A minibinder on the methyltransferase RlmH, one replacement at a time

The surface in this walk-through is a patch of two helices and the loops beside them, on ribosomal RNA large subunit methyltransferase H (RlmH) from a bacterium of the FCB group. RlmH methylates a pseudouridine in 23S ribosomal RNA. The patch is mixed: oily side chains lie among serines, acidic residues and a few basic ones. In this document, structures and binding effects alike are inferred by computation; none was observed in an experiment.

Target sequence, RlmH: MLLCVLQINLILVGKTTSLNIKAEMDQYMKRLSRYVSFSVHVISSTKKITDPEKQKSIESNAINKQIKKEDYVILLDERGQSFSSVDFAAYIEKLQMQSRKKVVFIIGGAFGVGTEIFQRADSIVALSKMTFSHQMVRLFFVEQLYRAYTIINQESYHHE

Starting binder, 69 residues: QPAEAEEELEAMEEEKEEYRRELAQAIKYLAENGGELSPDEIAFLRTKMRKLIKFIARAEKAIEEARSQ

Backbone model:
Amino acid sequence: MLLCVLQINLILVGKTTSLNIKAEMDQYMKRLSRYVSFSVHVISSTKKITDPEKQKSIESNAINKQIKKEDYVILLDERGQSFSSVDFAAYIEKLQMQSRKKVVFIIGGAFGVGTEIFQRADSIVALSKMTFSHQMVRLFFVEQLYRAYTIINQESYHHE
Amino acid sequence: QPAEAEEELEAMEEEKEEYRRELAQAIKYLAENGGELSPDEIAFLRTKMRKLIKFIARAEKAIEEARSQ
């Protein structure tokens, strides 16, 4: 019997600029709020920097400042472990059963994240082997998280 | 004001073209790797392609409406 409400925070680099993606994400976030405390934190993106490694370092430092030592950190990266929807649901449910207060998901900027974020992450997860734009990854993450909670709660989720 | 409206229309067209590029990438990925994908991975890709098709349709409608003004 689990009575504790898990907090899930999603850290993004740069605003979600696509109106279609933003609108769809907002709909899933509203549905998701029935199951879990979910929030989004946006790190400012610096487009003035042309050196990818320098941009990654600046963005990673900013991400790291938002993370506490006690947070369970999951990096979304195509090099991570892939899950079926059922396995991802089981993974999320396991985190809830471990009585964690806060789980932080990270989606990096266009060039990914620096080594320090990889080393900090407690887990690295891939949504798909296919590469998506960083804007589309945001939508698909929120959809997959919502789907996971419908599976955990044994509810049907109709495809639309 | 005309410059702002023109910039908005161009941004809408650029967003539509980005959806089209991502849809083409998904179609190509499925064609090249489909025999190696699990049913769950195929369903995931089909869902993403369907959303992209929907977003393209919405963008086309919005662009058409903006040009009518």
């Amino acid at each position: 019997m689990l009575l504790c409400v898990l907090q899930i925070n999603l850290i993004l680099v740069g605003k979600t600029t696509s109106l279609n993606i933003k609108a769809e994400m907002d709909q899933y976030m509203k549905r998701l709020s029935r199951y879990v405390s979910f929030s989004v934190h946006v790190i400012s993106s610096t487009k003035k920097i042309t050196d990818p490694e320098k941009q990654k370092s600046i963005e990673s430092n900013a991400i790291n400042k938002q993370i506490k030592k006690e947070d369970y950190v999951i990096l979304l990266d195509e090099r991570g472990q892939s899950f079926s929807s059922v396995d991802f649901a089981a993974y999320i449910e396991k985190l809830q059963m471990q009585s964690r207060k806060k789980v932080v998901f990270i989606i990096g900027g266009a060039f990914g994240v620096g080594t320090e974020i990889f080393q900090r992450a407690d887990s690295i997860v891939a949504l798909s082997k296919m590469t998506f734009s960083h804007q589309m990854v945001r939508l698909f993450f929120v959809e997959q998280l919502y789907r996971a909670y419908t599976i955990i709660n044994q509810e049907s989720y109709h495809h639309e | 004001q005309p410059a702002e409206a023109e910039e908005e229309l161009e941004a809408m067209e650029e967003e539509k073209e980005e959806y089209r590029r991502e849809l083409a990438q998904a179609i190509k990925y499925l064609a090249e790797n489909g025999g190696e994908l699990s049913p769950d991975e195929i369903a995931f890709l089909r869902t993403k392609m369907r959303k992209l098709i929907k977003f393209i349709a919405r963008a086309e409608k919005a662009i058409e409406e903006a040009r009518s003004q």

On the target, one helix supplied Leu19, Asn20, Ile21, Glu24 and Tyr28, with Ser18 just before it. The other supplied Met136, Leu139, Phe140, Glu143, Gln144 and Arg147. A loop from Leu127 to Ser133 ran up to that second helix, and Ser84 sat at the edge.

The binder met this patch with two of its helices. From helix 1, Glu15 and Tyr19 hydrogen-bonded around the target's Ser18, Glu22 bonded to Ser133, and Ala26 and Tyr29 lay against Met130. From helix 2, Phe44, Leu45, Lys48, Leu52 and Phe55 covered oily ground, while Glu41, Lys51, Lys54 and Arg58 paired with charged target residues. Each variant below was compared with the parent, the best design up to that point.

1. With Arg50Glu, the binder was predicted to hold the target about as firmly as before, so the starting design stayed the parent. Position 50 is on helix 2, and neither the old arginine nor the new glutamate had a lasting contact with the target. Reversing the charge here probably mattered little because nothing on the target depended on it. The salt bridge between the binder's Glu41 and the target's Lys129 also disappeared, without a visible cost.

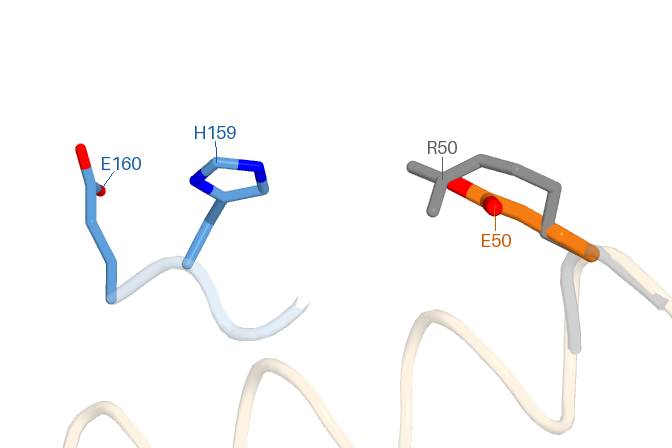
Close-up of Arg50Glu, with the old side chain in gray, the new one in orange and the target's His159 and Glu160 in blue. Only one of the repeated predictions is pictured each time, with dashes for its possible hydrogen bonds; the text counts only contacts that most of the models share.

2. If I had to sum up the predicted effect of Glu41Gln in a word, it'd be neutral; the parent was unchanged. Glu41, on helix 2, had formed a salt bridge with the target's Lys129. Glutamine has no charge, and it only grazed that lysine. The inference is that this ion pair added little to the modelled binding.

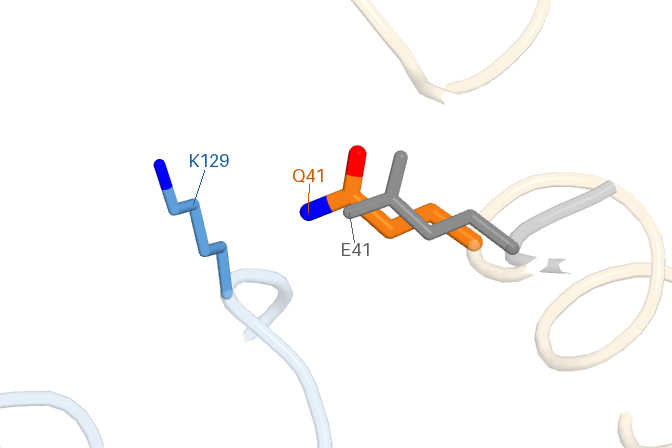
Close-up of Glu41Gln beside the target's Lys129.

3. Ala26Gly was likely a wash, and the parent stayed in place. Ala26, on helix 1, had rested against the target's Met130, and glycine, with no side chain beyond a hydrogen, left only a trace of that contact. Alanine's single methyl group was probably too small a part of the interface for its loss to show.

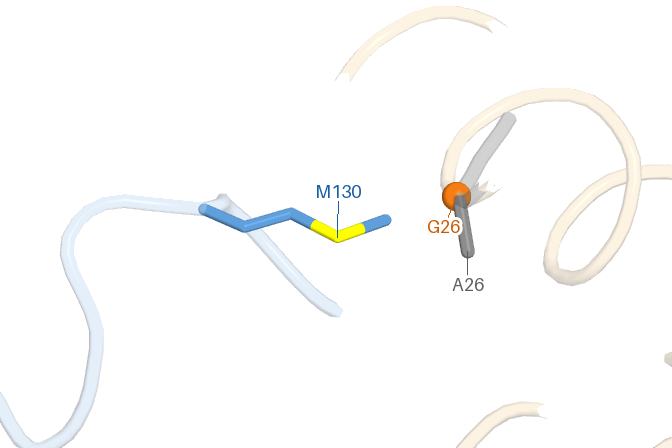
Close-up of Ala26Gly beside the target's Met130.

4. With Arg50Lys, the binder was predicted to hold the target about as firmly, and the parent was kept. This replacement at position 50 of helix 2 preserved the positive charge. Like the arginine before it, the lysine found no lasting partner on the target, which fits a position that contributes little either way.

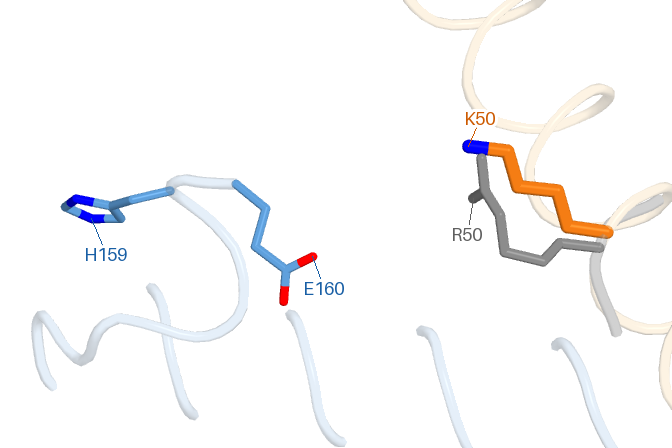
Close-up of Arg50Lys, with the target's His159 and Glu160 drawn.

5. If I had to sum up the predicted effect of Lys51Met in a word, it'd be neutral, so the parent did not change. Lys51, on helix 2, had paired with the target's Glu24 and hydrogen-bonded to Tyr28. Methionine gave up both and lay instead against Tyr28, Leu139, Phe140 and Glu143. Oily contact may have made up for the lost polar bonds. On helix 1, Tyr19 lost its hydrogen bond to Asn20 and Glu22 its contact with Met136.

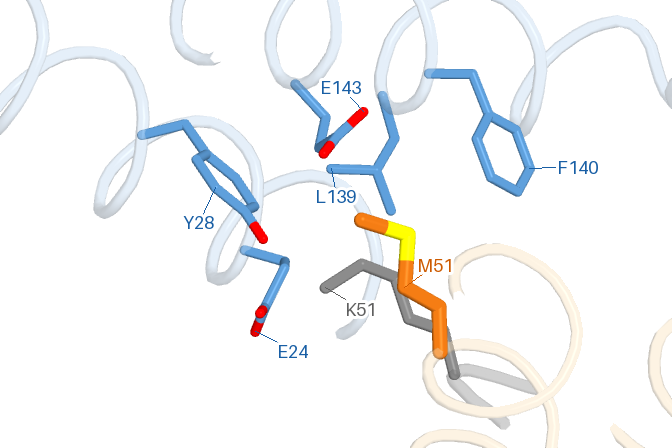
Close-up of Lys51Met among the target's Glu24, Tyr28, Leu139, Phe140 and Glu143.

6. Glu18Asp was likely a wash, and the parent remained. Glu18, on helix 1, had touched the target's Ser133 only lightly. Aspartate carries the same charge on a shorter side chain, and it made no lasting contact at all. There was little to lose here, which probably explains the result.

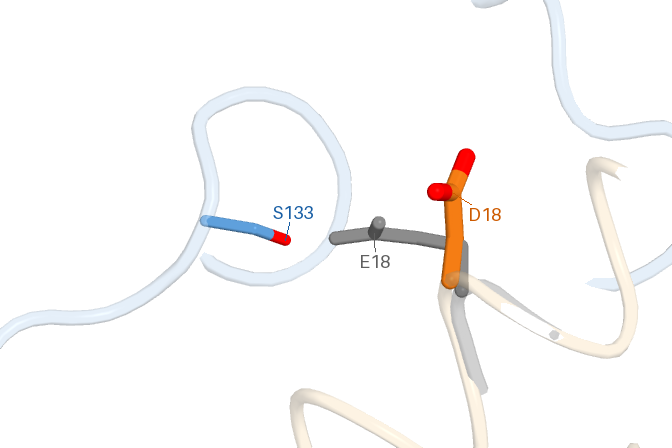
Close-up of Glu18Asp beside the target's Ser133.

7. With Phe55Asn, the binder was predicted to hold the target less firmly, so this variant was set aside. Phe55, on helix 2, had lain across the target's Asn20, Glu24 and Leu139. The model could not place the asparagine variant reliably, so its new contacts can't be read. A plausible reason for the drop is that a small polar side chain cannot replace the broad, oily ring of phenylalanine.

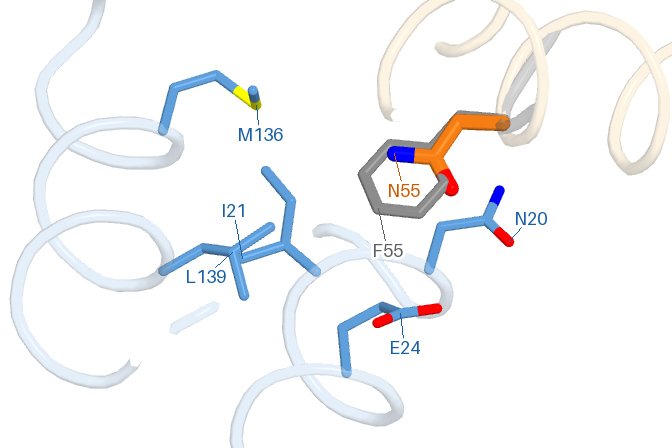
Close-up of Phe55Asn, the variant laid onto the earlier design's pose, with the target's Asn20, Ile21, Glu24, Met136 and Leu139.

8. If I had to sum up the predicted effect of Arg58Lys in a word, it'd be neutral, and the parent stood. Arg58, on helix 2, had made a salt bridge with the target's Glu24. Lysine kept the positive charge but lost that pairing, coming only lightly near Asn20. As the parent's Lys54 also paired with Glu24, the bridge from position 58 may have been partly redundant.

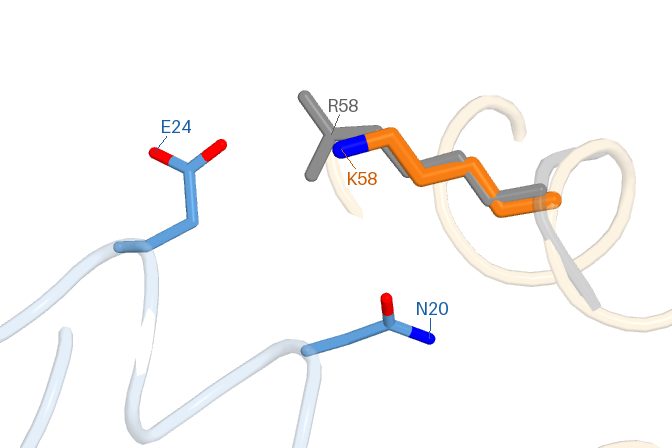
Close-up of Arg58Lys beside the target's Asn20 and Glu24.

9. Arg50Gln was likely a wash, and the parent was retained. Glutamine removed the charge at position 50 altogether, yet neither side chain had a settled contact with the target. Negative, positive and neutral side chains had now all been modelled here with about the same result, as expected of a position that takes little part in binding.

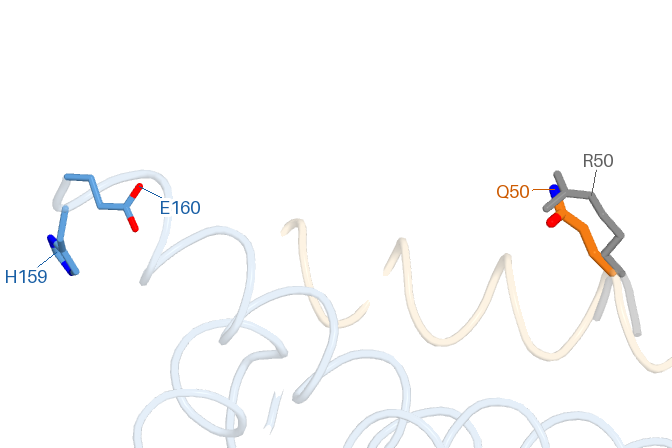
Close-up of Arg50Gln, with the target's His159 and Glu160 drawn.

10. With Leu52Ile, the binder was predicted to hold the target more firmly, and this variant became the new parent. Position 52 is on helix 2, where leucine had rested against the target's Met136. Isoleucine, equally oily but branched differently, did the same, so the direct contact does not explain the gain. Elsewhere, Tyr19 now reached Met136, and Lys48 paired with Glu143 while sitting close to the like-charged Arg147. Lys54 lost its salt bridge with Glu24. Which of these shifts mattered is unclear.

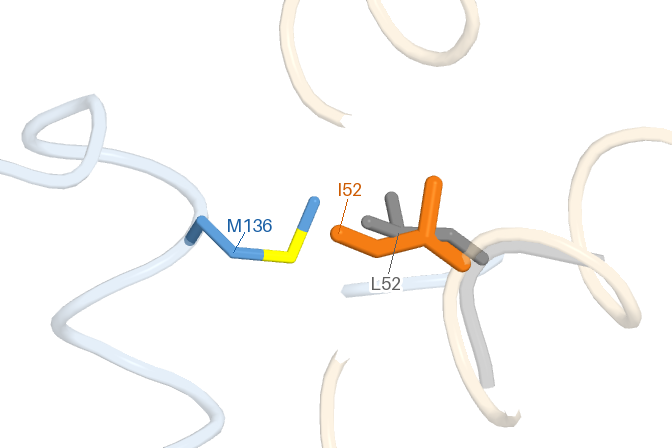
Close-up of Leu52Ile beside the target's Met136.

11. If I had to sum up the predicted effect of Glu15His in a word, it'd be worse, so the parent kept its glutamate. Glu15, on helix 1, had hydrogen-bonded to the target's Ser18 and to the backbone of Leu19 and Asn20. Histidine only brushed Thr17 and Ser18. Losing those hydrogen bonds is the likeliest reason for the drop, though Tyr19 also lost its bond to Asn20.

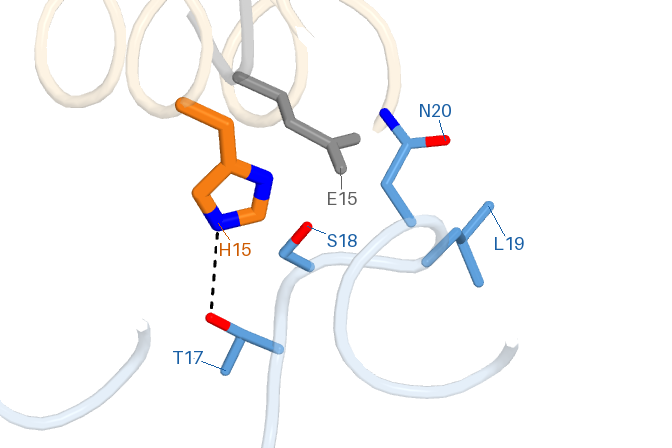
Close-up of Glu15His beside the target's Thr17, Ser18, Leu19 and Asn20.

12. Lys48Ala was likely an improvement, and a large one; it was carried forward as the new parent. Lys48, on helix 2, had lain against the target's Phe140 and paired with Glu143, but close to the positive Arg147. Alanine gave up the salt bridge and settled against Phe132 and Phe140. A small, uncharged side chain probably suited this aromatic spot better. Around it, Phe44 reached Phe140 and Leu45 reached Phe132. Lys54 regained its pairing with Glu24, while Lys51 lost its own.

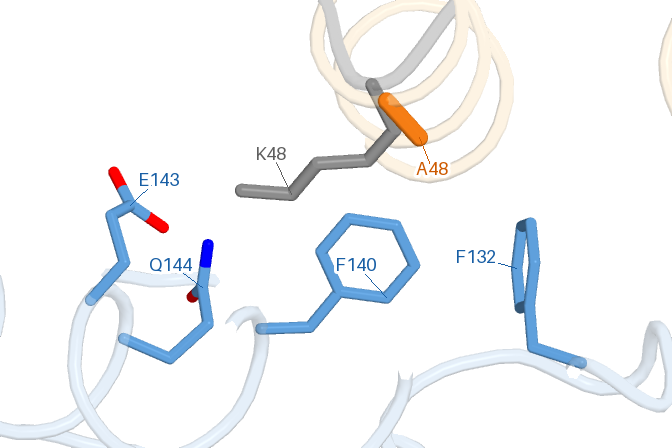
Close-up of Lys48Ala among the target's Phe132, Phe140, Glu143 and Gln144.

13. With Phe55Asn, now tried on the newer parent, the binder was predicted to hold the target far less firmly, and the variant was dropped. Phe55 had been lying against the target's Asn20, Glu24, Met136 and Leu139. The asparagine had no lasting contact, and the whole binder shifted in the model. Contacts from Glu41, Ile52 and Lys54 went too. The likely reading is that the oily ring helped hold the binder in place.

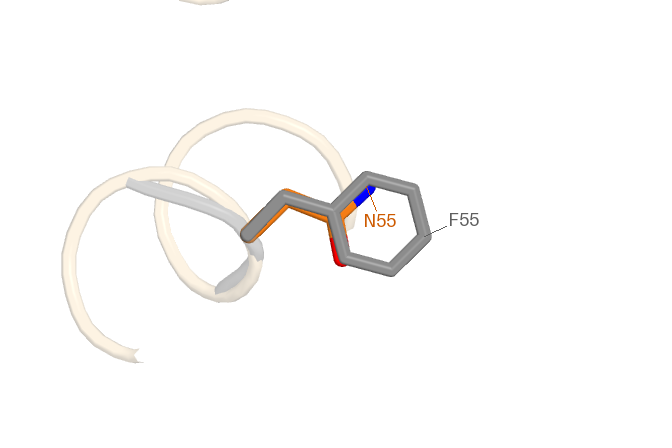
Close-up of Phe55Asn, the old binder laid onto the new pose, with no target residue close enough to be drawn.

14. If I had to sum up the predicted effect of Tyr19Ala in a word, it'd be worse, and by a wide margin; the parent stayed. Tyr19, on helix 1, had hydrogen-bonded to the target's Ser18. Alanine has neither the hydroxyl nor the ring, and it made no lasting contact. The lost hydrogen bond probably accounts for part of the drop. Phe55 gained contact with Ile21, but Lys54 lost its salt bridge with Glu24.

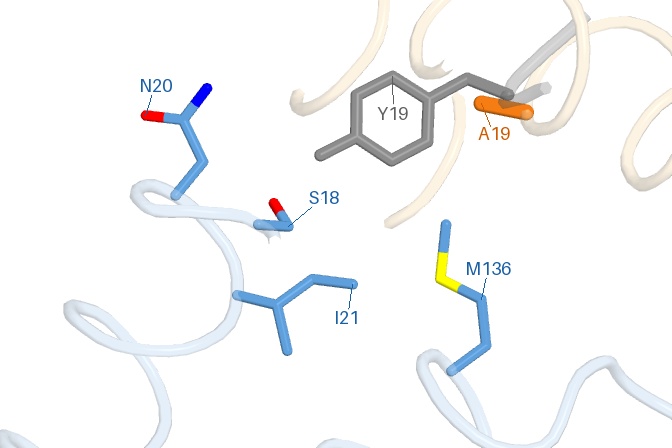
Close-up of Tyr19Ala beside the target's Ser18, Asn20, Ile21 and Met136.

15. Thr47Asn was likely an improvement, and it became the new parent. Thr47, on helix 2, had no lasting contact with the target, whereas asparagine formed a hydrogen bond to Glu143. That new polar bond to an acidic residue is the simplest explanation. Lys51 also came to rest on Leu139 and Phe55 on Ile21, while Glu22 lost contact with Ser133 and Glu41 lost its bridge to Lys129.

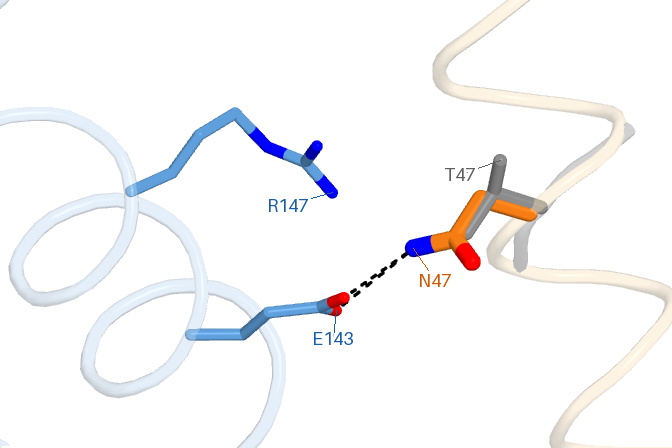
Close-up of Thr47Asn beside the target's Glu143 and Arg147.

16. With Lys51Ser, the binder was predicted to hold the target less firmly, so the parent kept its lysine. Lys51 had been hydrogen-bonding to the target's Tyr28, lying on Leu139 and pairing with Glu143. Serine, short and uncharged, merely skimmed Phe140. It was probably too small to replace those contacts. The hydrogen bonds from Asn47 to Glu143 and from Arg58 to Asn20 were also lost, although Glu41 regained its bridge to Lys129 and Tyr19 its contact with Met136.

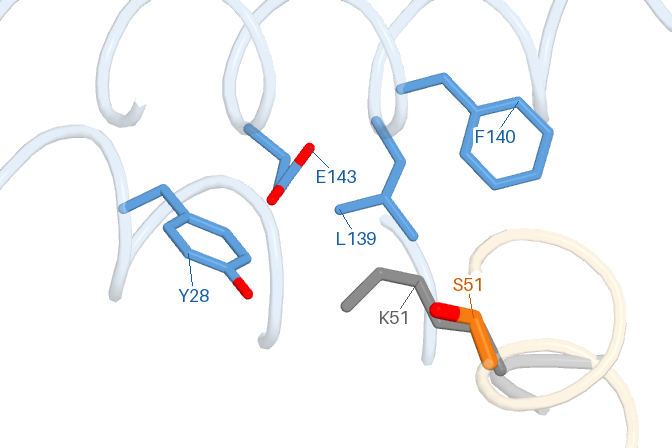
Close-up of Lys51Ser among the target's Tyr28, Leu139, Phe140 and Glu143.

17. If I had to sum up the predicted effect of Glu15Gln in a word, it'd be neutral, and the parent was left as it was. Glu15 had hydrogen-bonded to the target's Ser18; glutamine, similar in size but uncharged, lay against the same serine without that bond. Staying near Ser18 may have been enough, with no need for a negative charge.

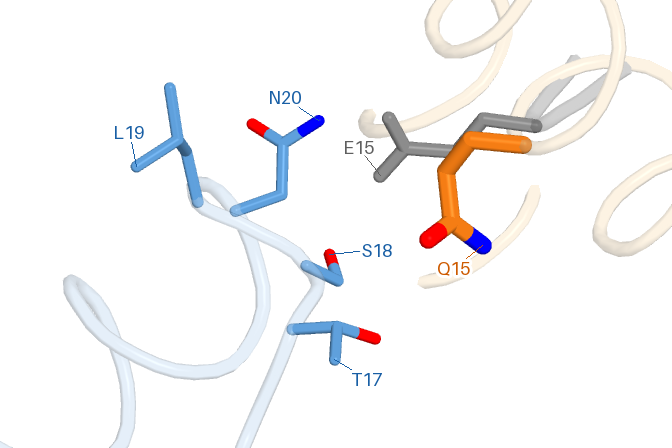
Close-up of Glu15Gln beside the target's Thr17, Ser18, Leu19 and Asn20.

18. Phe55Gln was likely a setback, and the parent kept its phenylalanine. The ring had covered the target's Asn20, Ile21, Glu24, Met136 and Leu139. Glutamine hydrogen-bonded to Glu24 but lost the oily contacts, a trade that probably explains the drop. Tyr19 picked up Ile21 and Met136, and Lys51 rested on Glu143, but these gains did not make up the difference.

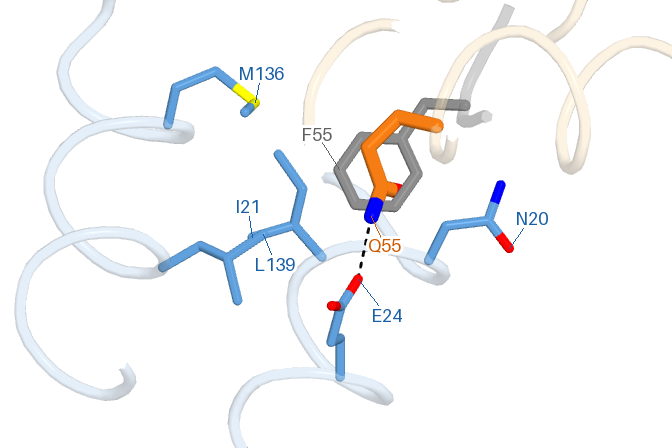
Close-up of Phe55Gln among the target's Asn20, Ile21, Glu24, Met136 and Leu139.

19. With Glu17Ser, the binder was predicted to hold the target about as firmly, and the parent was unchanged. Position 17 is on helix 1, and neither glutamate nor serine had a lasting contact there. That fits a residue outside the working interface. Arg58 lost its hydrogen bond to Asn20, with no clear effect.

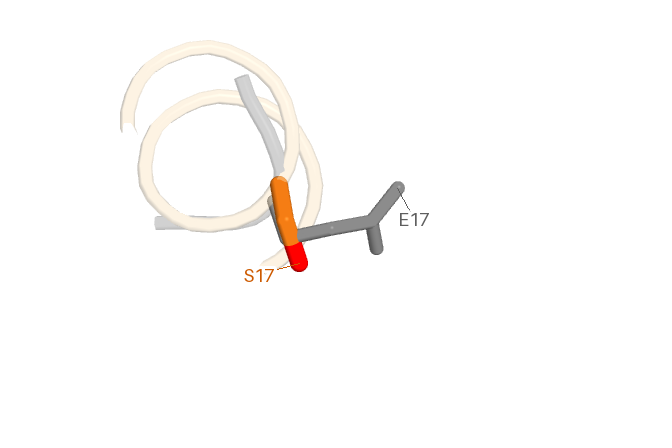
Close-up of Glu17Ser, with no target residue close enough to be drawn.

The best design overall was therefore the parent set by Thr47Asn, which carried Thr47Asn + Lys48Ala + Leu52Ile and was predicted to bind far better than the starting design.

Final binder: QPAEAEEELEAMEEEKEEYRRELAQAIKYLAENGGELSPDEIAFLRNAMRKIIKFIARAEKAIEEARSQ

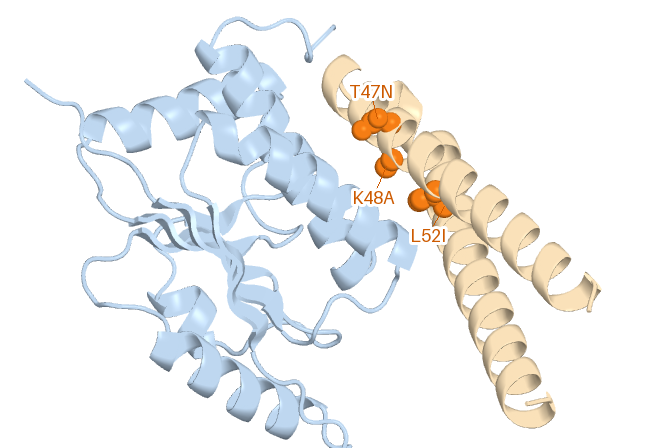
The whole final complex, with the target in pale blue, the binder in pale orange and the side chains that differ from the start as orange spheres.

What does this target want from a binder? The predictions favor an oily core with polar contacts around it. At position 55 they favor phenylalanine, lying over the target's Ile21, Met136 and Leu139; asparagine and glutamine both did worse, and other oily side chains were not tried. At position 48 they favor a small, uncharged alanine against Phe132 and Phe140 over a lysine near Arg147. Position 52 should stay oily beside Met136, with isoleucine preferred to leucine for reasons the contacts leave open.

Among the polar contacts, the predictions favor tyrosine at 19, near Ser18, though alanine removed ring and hydroxyl together, so their shares are unknown. They favor asparagine at 47, where it can reach Glu143. Position 51 seems to need a side chain with reach: methionine matched lysine in the starting design, while serine did worse in a later one. Position 15 accepted glutamate or glutamine near Ser18, but not histidine.

Other positions look more forgiving. Replacements at 17, 18, 26, 41, 50 and 58 changed little, even where a salt bridge at the rim was lost, so charge pairs there seem a poor place to look for large gains. The things to avoid are polar side chains at 55, cutting 19 back to alanine, and shortening 51 to serine. Glu22, Phe44 and Leu45 also touch the target in the final model, but they were never varied, so their importance remains untested.